Designing a nanobody against an archaeal HPF/RaiA protein

The target is the HPF/RaiA family ribosome-associated protein from Candidatus Woesearchaeota archaeon.

Target sequence: MNEIQYSGISDLNEEERDTLNEISSKSYEKIKNLLKKDDTTVSVHIKTYRQKGEKKKYSVTVKALAPATSIFRSGTTNWIFANALNDAFDRVQNEIKNHFKM

Starting nanobody, numbered sequentially along the chain: QVQLQESGGGLVQAGGSLRLSCAASGQFFRDNDTGWFRQAPGKEREFVALIFADDGLQYYADSVQGRFTISRDNAETTVYLQMNSLKPEDTAVYYCAAAEFVYSVTTGRFDYWGQGTQVTVSS

Co-folded model of the target and the binder:
């Protein structure tokens, strides 16, 4: 059960869900390697906003939870889902690198 | 702007259970990550449990994992700490704490604190 947990995905279409799984799986492996912990948990929480003009905007929160008290966390917003998701993961990876002075 | 009040502390025998409540006031509580800390006499205040505001994910100290459960009520005005299989080592003053967007579980990261409630576990 040391895997990726998703929430807030009900408004994502099939293509967006495929994008979510692909990007998150690659990023999870990078995060696990940076933390050097097999029991790392990654959580991806998505909010989808439909305002004037009916364009979807995405808010993505990524958390990486290592054993003990390590929490690494980001939040991003973008009109392009893949961009919000990649940026959120990149920020978490950078936080981990900074924490361990990599 | 956020005020926190703990309740539910008391004396309980080892192996027993106790449920702590943290009642909050103010508009920002729904947006705050909320956690529990504890402090035994002569020791530093230590992290116990955290529930994240955005997705309800829970995070626990190793010493309480599997015995304690943090949860929120549906109105998101009260946070609970269910403590099972209590040990004398759990004896401490328990504090509710809240902050926006928690990055770490250090005491300095949390902006709002309750007054504390005493939990005593007898052997």
């Amino acid at each position: 059960m040391n895997e990726i947990q998703y929430s807030g995905i009900s408004d994502l279409n099939e293509e967006e869900r495929d994008t979510l799984n692909e990007i998150s799986s690659k990023s999870y492996e990078k995060i696990k390697n940076l933390l050097k912990k097999d029991d790392t948990t990654v959580s991806v929480h998505i909010k989808t906003y439909r305002q004037k003009g009916e364009k979807k905007k995405y808010s993505v929160t990524v958390k990486a939870l290592a054993p003990a008290t390590s929490i690494f966390r980001s939040g991003t917003t973008n009109w392009i889902f893949a961009n919000a998701l990649n940026d959120a993961f990149d920020r978490v990876q950078n936080e981990i690198k900074n924490h361990f002075k990599m | 702007q956020v005020q926190l009040q703990e309740s539910g502390g008391g004396l309980v025998q080892a192996g027993g259970s106790l449920r702590l409540s943290c009642a909050a006031s103010g508009q920002f509580f729904r947006d705050n990550d909320t956690g529990w800390f504890r402090q035994a006499p002569g020791k530093e205040r230590e992290f116990v449990a955290l529930i994240f505001a955005d997705d309800g994910l829970q995070y626990y100290a190793d010493s309480v994992q599997g015995r304690f459960t943090i949860s929120r009520d549906n109105a998101e005005t009260t946070v609970y700490l269910q403590m099972n299989s209590l040990k004398p080592e759990d004896t401490a003053v328990y504090y509710c704490a809240a902050a926006e967007f928690v990055y770490s579980v250090t005491t300095g990261r949390f902006d709002y604190w309750g007054q504390g409630t005493q939990v005593t576990v007898s052997s």

None of these binders has been made or tested; every structure and binding effect is a prediction.

1. What happens on changing the binder's Asp54 to Met and Val105 to Leu? Asp54, in CDR2, forms salt bridges with target Lys63 and Arg73 and a backbone hydrogen bond to His45; Val105, in CDR3, grazes target Thr69 and Ile71. The variant is predicted to bind far worse than the starting design, which remains the current lead. It cannot be placed reliably, plausibly because methionine leaves those positive charges uncompensated.

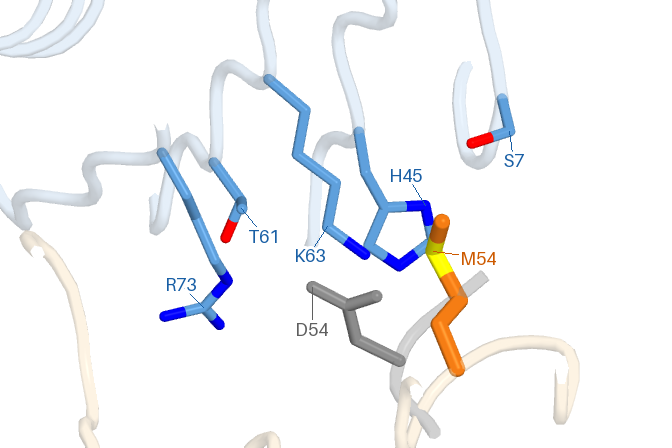
Asp54 to Met, with the old side chain gray, the new one orange, and target residues including His45, Lys63 and Arg73 blue. Throughout, dashed lines are the polar contacts of just the one model drawn; the description keeps to bonds found in a majority of the models.

2. How do Tyr59 to Phe in CDR2 and Tyr103 to Thr in CDR3 fare? Tyr59 rests on target Leu65 and Ile71 and hydrogen-bonds to the backbone of Ala66, Ala68 and Thr69; Tyr103 lies against target Arg73. The modelled interface improves, making this the current lead. Phe59 keeps only the hydrophobic contacts, Thr103 hardly reaches the target, and binder Leu57 and Phe101 now meet target Thr41 and Thr61, respectively. That extra packing may explain the gain, though neither substitution can be credited alone.

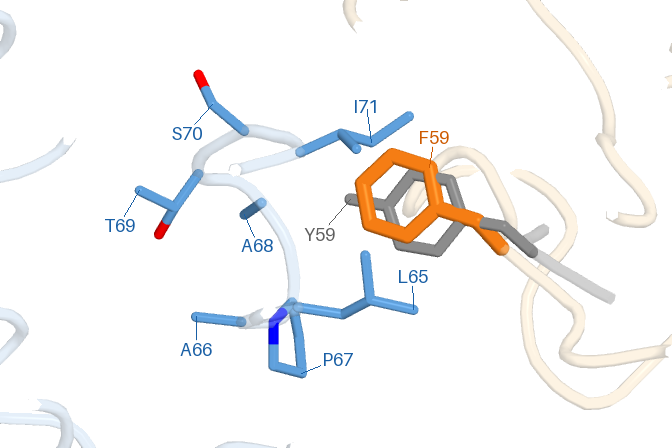
Tyr59 to Phe beside the target stretch from Leu65 to Ile71.

3. What about Asp54 to Tyr with Phe101 to Trp? Asp54 pairs with target Lys63 and Arg73, while Phe101, in CDR3, covers target Thr61, Arg73 and Ser74. The variant scores far below the current lead. No dependable binding position emerges; lost charge and added bulk near target Arg73 are both possible causes.

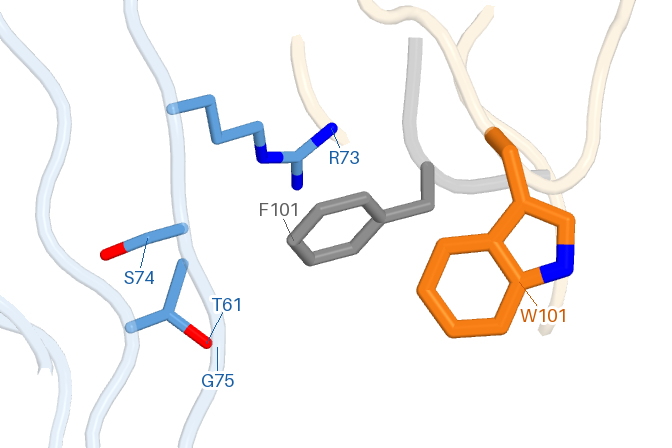
Phe101 to Trp, overlaid on the earlier pose, near target Thr61, Arg73 and Ser74.

4. What follows from Phe52 to Ile and Asp55 to His, both in CDR2? Phe52 contacts target Lys63, Leu65, Ile71 and Arg73; Asp55 hydrogen-bonds to target Ser43 and pairs with Lys63. The combination is computed to be highly unfavorable. The binder's placement becomes uncertain, perhaps because target Lys63 loses an aromatic neighbor and an acidic partner together.

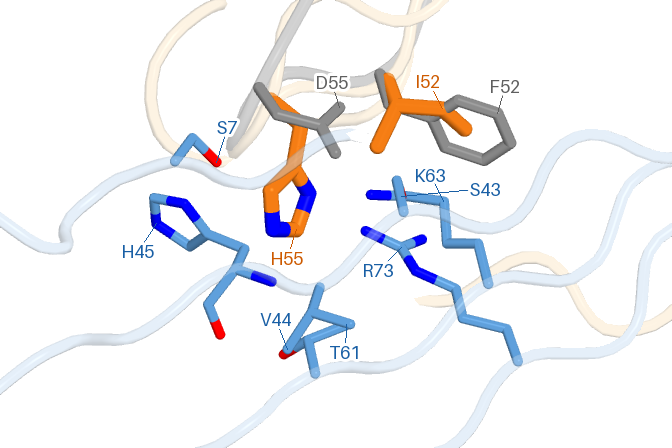
Phe52 to Ile and Asp55 to His, overlaid on the earlier pose, near target Ser43, Lys63 and Arg73.

5. How does CDR2 respond to Leu50 to Ala with Phe52 to Tyr? Leu50 only brushes target Ile71, whereas Phe52 sits among target Lys63, Leu65, Ile71 and Arg73. The modelled interface deteriorates sharply. Ala50 makes no lasting contact, Tyr52 loses target Leu65, and binder Asp55 loses its bond to target Ser43, although some new contacts form nearby. The added hydroxyl may suit this partly hydrophobic site poorly.

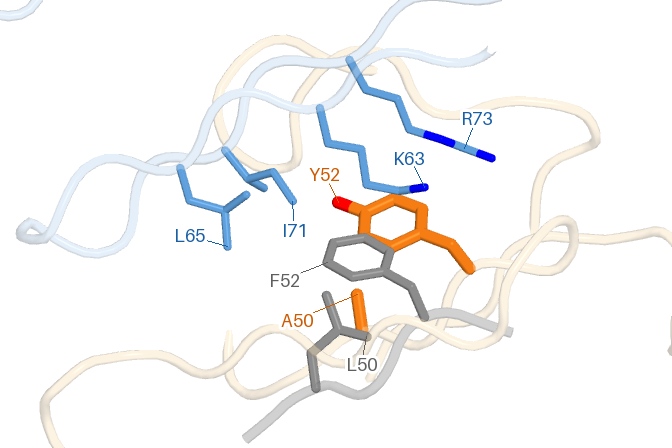
Leu50 to Ala and Phe52 to Tyr with target Lys63, Leu65, Ile71 and Arg73.

6. What if Phe52 to Ile accompanies Asp54 to Asn? Both original residues engage target Lys63 and Arg73, one through its ring and the other through its charge. Binding is predicted to be far worse. No trustworthy pose results. Asparagine keeps aspartate's shape but is neutral, and isoleucine lacks a flat face, so either could be responsible.

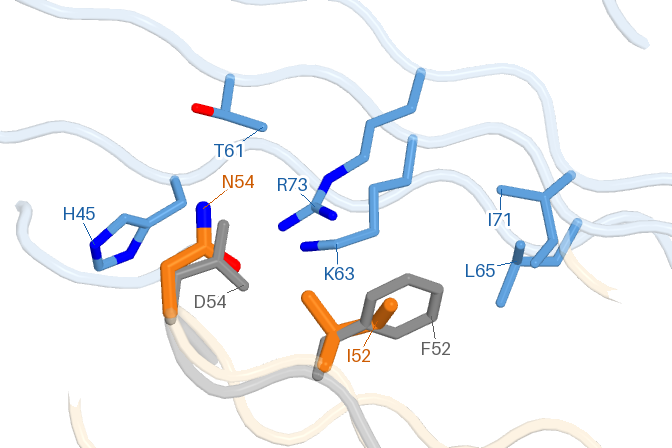
Phe52 to Ile and Asp54 to Asn, overlaid on the earlier pose, near target His45, Lys63 and Arg73.

7. Where do Asp55 to Glu and Phe59 to Trp leave the design? Asp55 engages target Ser43 and Lys63, and Phe59 rests on target Leu65 and Ile71. It scores far below the current lead. Glu55 keeps the salt bridge but trades the target Ser43 bond for contact with His45; Trp59 adds target Ala66 and Ser70. Binder Leu57 leaves target Thr41, suggesting that the larger side chains disturb the loop's fit.

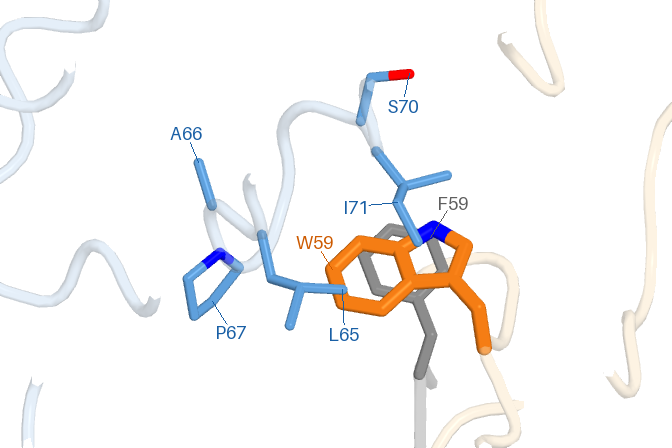
Phe59 to Trp beside target Leu65, Ala66, Ser70 and Ile71.

8. What is the effect of Phe52 to Met with Phe101 to Ser? Both rings lie against target Arg73, among other neighbors. The pair is computed to be strongly unfavorable. In a shifted pose, Met52 keeps only target Lys63 and Ile71, Ser101 scarcely reaches target Arg73, and binder Asp54 loses its salt bridge to that arginine. The rings probably help hold it in position.

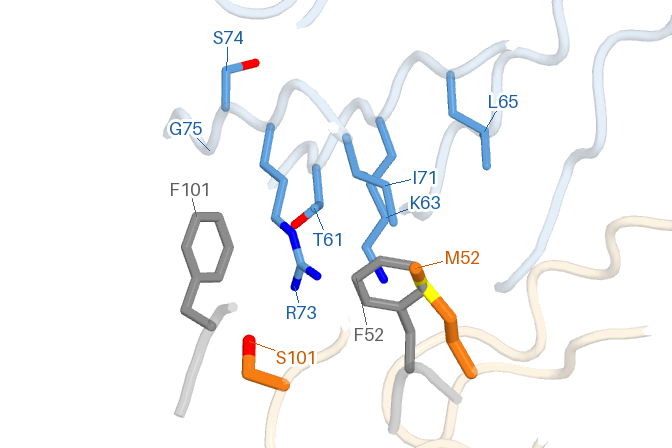
Phe52 to Met and Phe101 to Ser with target Thr61, Lys63, Ile71 and Arg73.

9. How do Asp54 to Asn and Phe101 to Arg compare with the current lead? Asp54 bridges target Lys63 and Arg73, and Phe101 leans on the same arginine. The variant is predicted to bind much worse. Asn54 hydrogen-bonds to target His45 and Lys63 but forms no salt bridge, while Arg101 sits near target Arg73. Repulsion has likely replaced attraction.

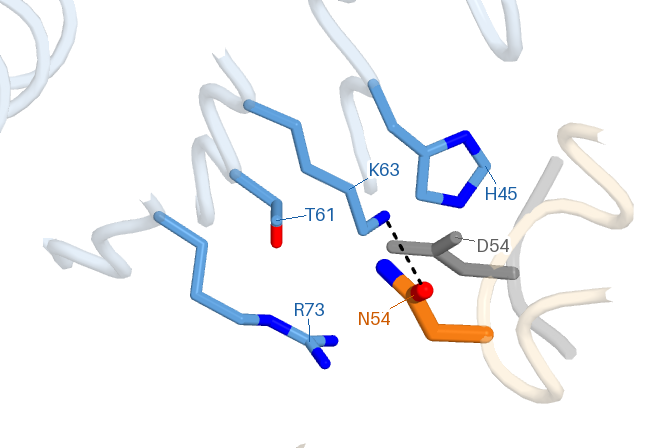
Asp54 to Asn with target His45, Thr61, Lys63 and Arg73.

10. What comes of Ala53 to Ser in CDR2 and Arg109 to Ser in CDR3? Neither original residue contacts the target consistently. The variant scores above the current lead and replaces it. Neither serine makes a steady contact, but binder Phe59 gains target Ala66 and binder Val105 settles against target Ile71. The effect seems indirect, and the contacts do not reveal its cause.

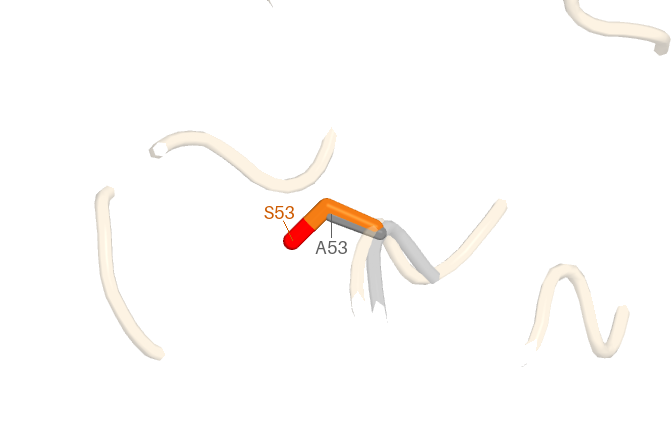
Ala53 to Ser, with no target residue near enough to draw.

11. What do Leu57 to Arg in CDR2 and Val102 to Asp in CDR3 do? Leu57 touches target Leu65, and the Val102 backbone hydrogen-bonds to target Arg73. The modelled interface deteriorates severely. With no reliable placement, the reason is uncertain, but arginine may fit badly against target Leu65 and near the positive Lys63.

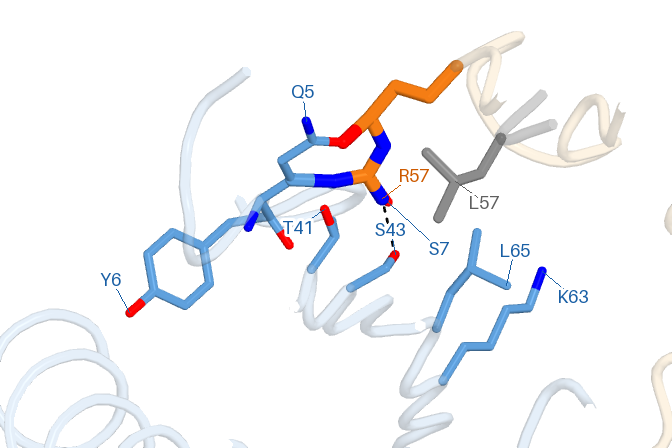
Leu57 to Arg near target Thr41, Ser43, Lys63 and Leu65.

12. How does Phe59 to Tyr fare alongside Val105 to Leu? Phe59 now contacts target Ala66, Ser70 and Ile71, and Val105 also meets that isoleucine. This design is predicted to bind better and becomes the current lead. Tyr59 adds target Leu65 and hydrogen bonds to the backbone of Ala66, Thr69 and Ser70; Leu105 stays on target Ile71. The bonds may help, but step 2 improves while removing this hydroxyl, so leucine or the altered surroundings may matter too. Leucine's acceptance here also points toward Met54 as the problem in step 1.

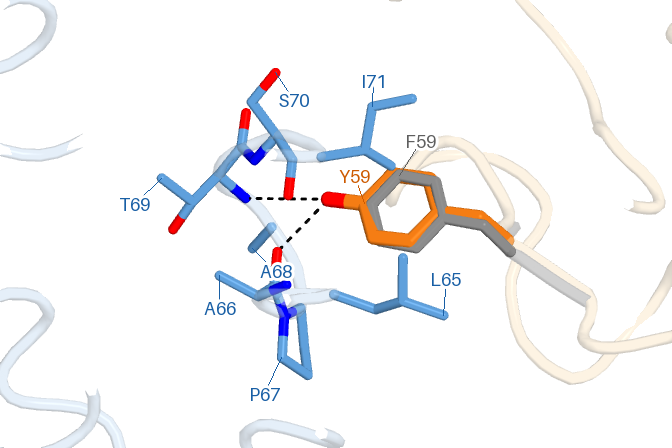
Phe59 to Tyr beside the target stretch from Leu65 to Ile71.

13. What results from Phe101 to Met with Thr103 to Tyr? Phe101 covers target Thr61, Arg73 and Ser74, while Thr103 skims target Ile71 and Arg73. The substitutions are computed to be very unfavorable. Tyr103 makes a backbone-to-backbone hydrogen bond with target Ile71, but Met101 only grazes target Arg73, which loses its salt bridge to binder Asp54. A flexible chain seems a poor replacement for the ring.

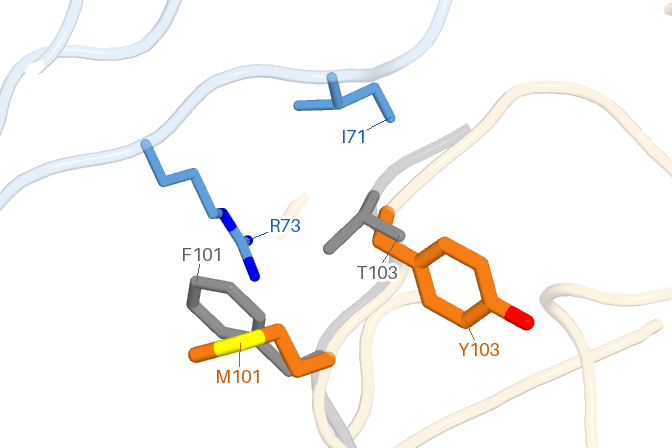
Phe101 to Met and Thr103 to Tyr near target Ile71 and Arg73, with the old binder overlaid on the new pose.

14. What about Gln58 to Thr in CDR2 and Thr106 to Lys in CDR3? Gln58 lightly touches target Leu65, and Thr106 has no regular target partner. The variant scores about level with the current lead, which is kept. Thr58 makes the same glancing contact and Lys106 finds no partner, so both positions appear peripheral.

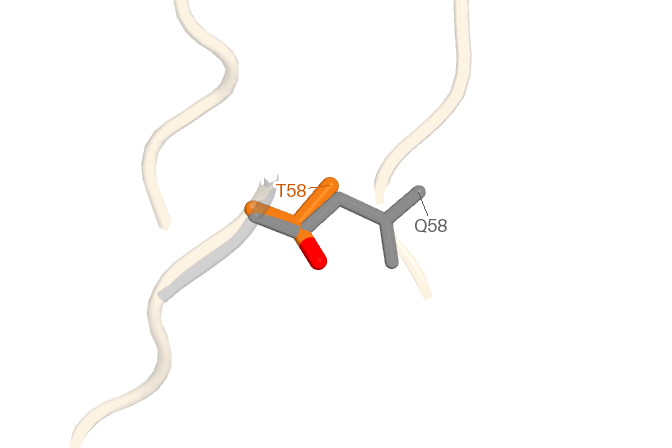
Gln58 to Thr, with no target residue near enough to draw.

15. What happens with Ala99 to Gly and Phe101 to Arg in CDR3? Ala99 has no stable target contact; Phe101 lies on target Thr61, Arg73 and Ser74. The modelled interface deteriorates greatly. Gly99 stays out of contact, Arg101 presses against target Arg73, the pose moves, and binder Asp55 loses target Ser43. Charge repulsion is a likely cause, though glycine may also loosen the loop.

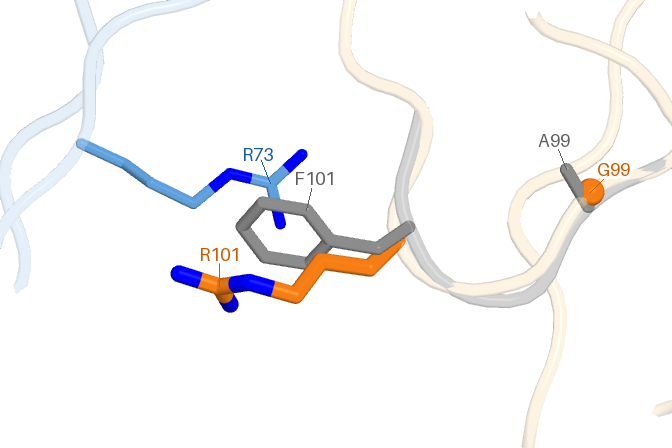
Ala99 to Gly and Phe101 to Arg with target Arg73, the old binder overlaid on the new pose.

16. How does Phe52 to Tyr combine with Asp55 to His? Phe52 spans target Lys63, Leu65, Ile71 and Arg73, and Asp55 holds target Ser43 and Lys63. The variant is predicted to bind far worse. It has no convincing pose, which could reflect the added hydroxyl, the missing negative charge, or both.

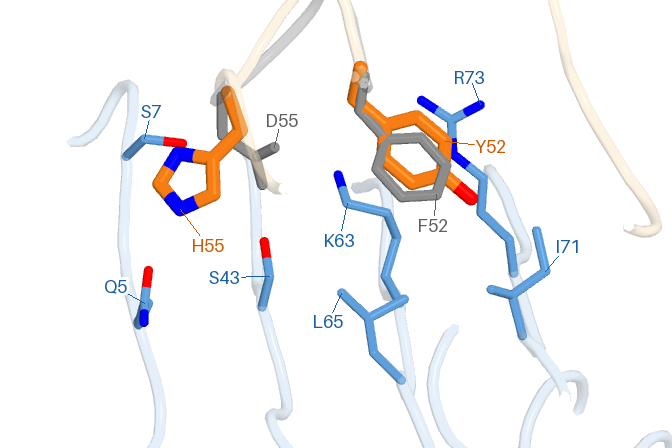
Phe52 to Tyr and Asp55 to His, overlaid on the earlier pose, near target Ser43, Lys63 and Leu65.

17. What follows from Asp54 to Leu with Phe101 to Arg? Asp54 touches target His45 and pairs with Lys63 and Arg73; Phe101 flanks that arginine. The result scores far below the current lead. The binder shifts, Leu54 merely brushes target Thr61, and Arg101 crowds target Arg73, which loses binder Phe52 and its salt bridge to Asp33 in CDR1. As in step 9, a more positive binder surface seems mismatched to this patch.

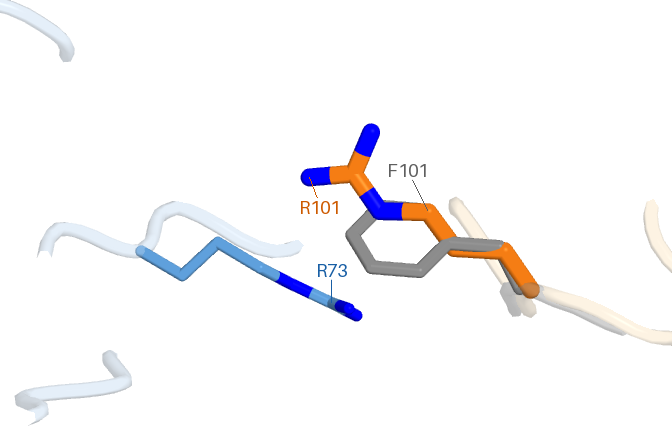
Phe101 to Arg with target Arg73, the old binder overlaid on the new pose.

18. What is the effect of Phe52 to Tyr with Leu57 to Phe? Both original residues touch target Leu65, and Phe52 also meets target Lys63, Ile71 and Arg73. The change is computed to be strongly unfavorable. Phe57 contacts target Lys63 and Leu65, but Tyr52 loses target Leu65 and Ile71, and binder Asp54 and Asp55 lose target Lys63 and Ser43, respectively. The extra bulk may push these polar partners out of alignment.

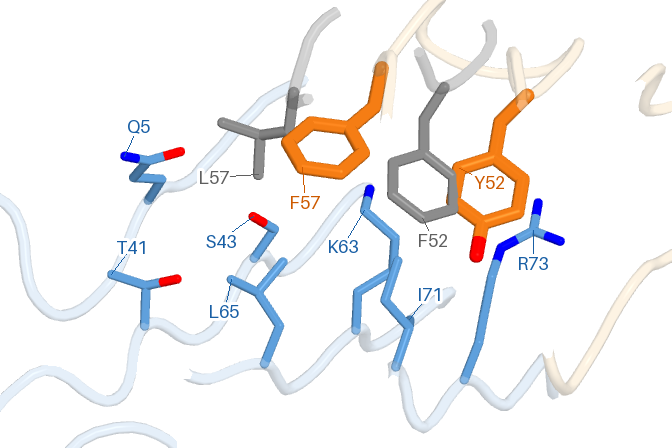
Phe52 to Tyr and Leu57 to Phe with target Ser43, Lys63, Leu65 and Ile71.

19. How do Tyr59 to Leu and Phe101 to His fare? Tyr59 lies against target Leu65 and Ile71 and bonds to the backbone between them; Phe101 covers target Thr61, Arg73 and Ser74. The modelled interface deteriorates steeply. Leu59 retains only target Leu65, and His101 only target Arg73, so the smaller side chains probably cover too little surface.

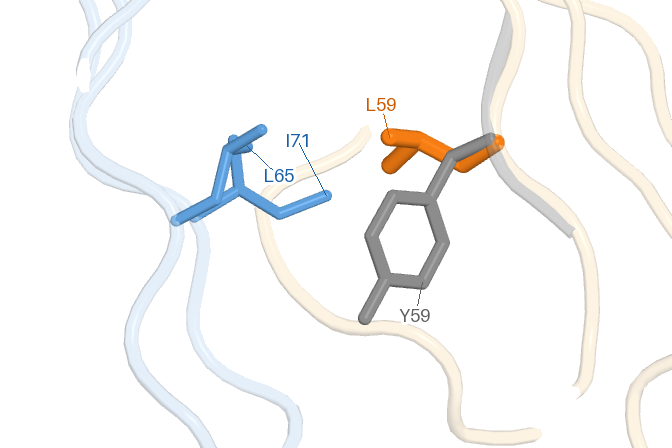
Tyr59 to Leu near target Leu65 and Ile71, with the old binder overlaid on the new pose.

The best design overall comes from step 12. It differs from the start by Ala53 to Ser, Tyr103 to Thr, Val105 to Leu and Arg109 to Ser, with Tyr59 restored. It is predicted to bind far better than the start, through a confidently modelled interface.

Final sequence: QVQLQESGGGLVQAGGSLRLSCAASGQFFRDNDTGWFRQAPGKEREFVALIFSDDGLQYYADSVQGRFTISRDNAETTVYLQMNSLKPEDTAVYYCAAAEFVTSLTTGSFDYWGQGTQVTVSS

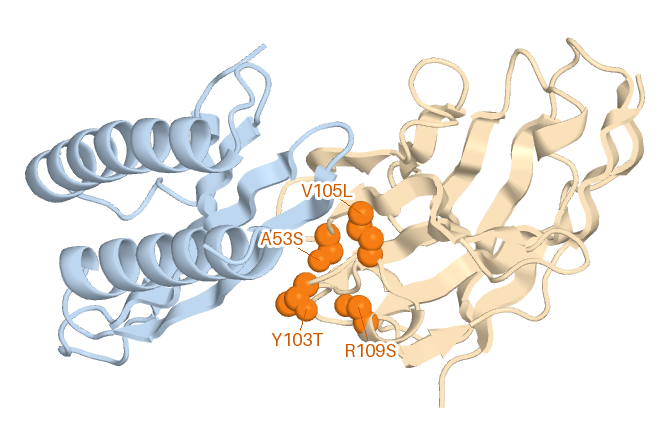
The final complex, with the target pale blue, the binder pale orange, and side chains that differ from the start as orange spheres.

The predictions favor a binder that surrounds Lys63 and Arg73, on the target's strands, with acids and aromatic rings. Binder Asp33, Asp54 and Asp55 supply the salt bridges, Phe52 and Phe101 supply flat nonpolar faces, and the Val102 backbone bonds to target Arg73. Alongside, target Leu65 and Ile71 suit hydrophobic partners such as binder Leu57, Leu105 and a Tyr or Phe at position 59, where tyrosine also reaches the target backbone. The binder's framework Asp62 adds a contact with target Ala68.

The predictions disfavor variants that neutralize binder Asp54, alter Asp55, replace Phe52 or Phe101 even with other aromatics, enlarge Leu57, put Trp or Leu at position 59, or bring positive charge near target Arg73. Because the substitutions come in pairs, these individual preferences are inferences. The predicted gains all leave the acidic and aromatic core intact and adjust the positions around it.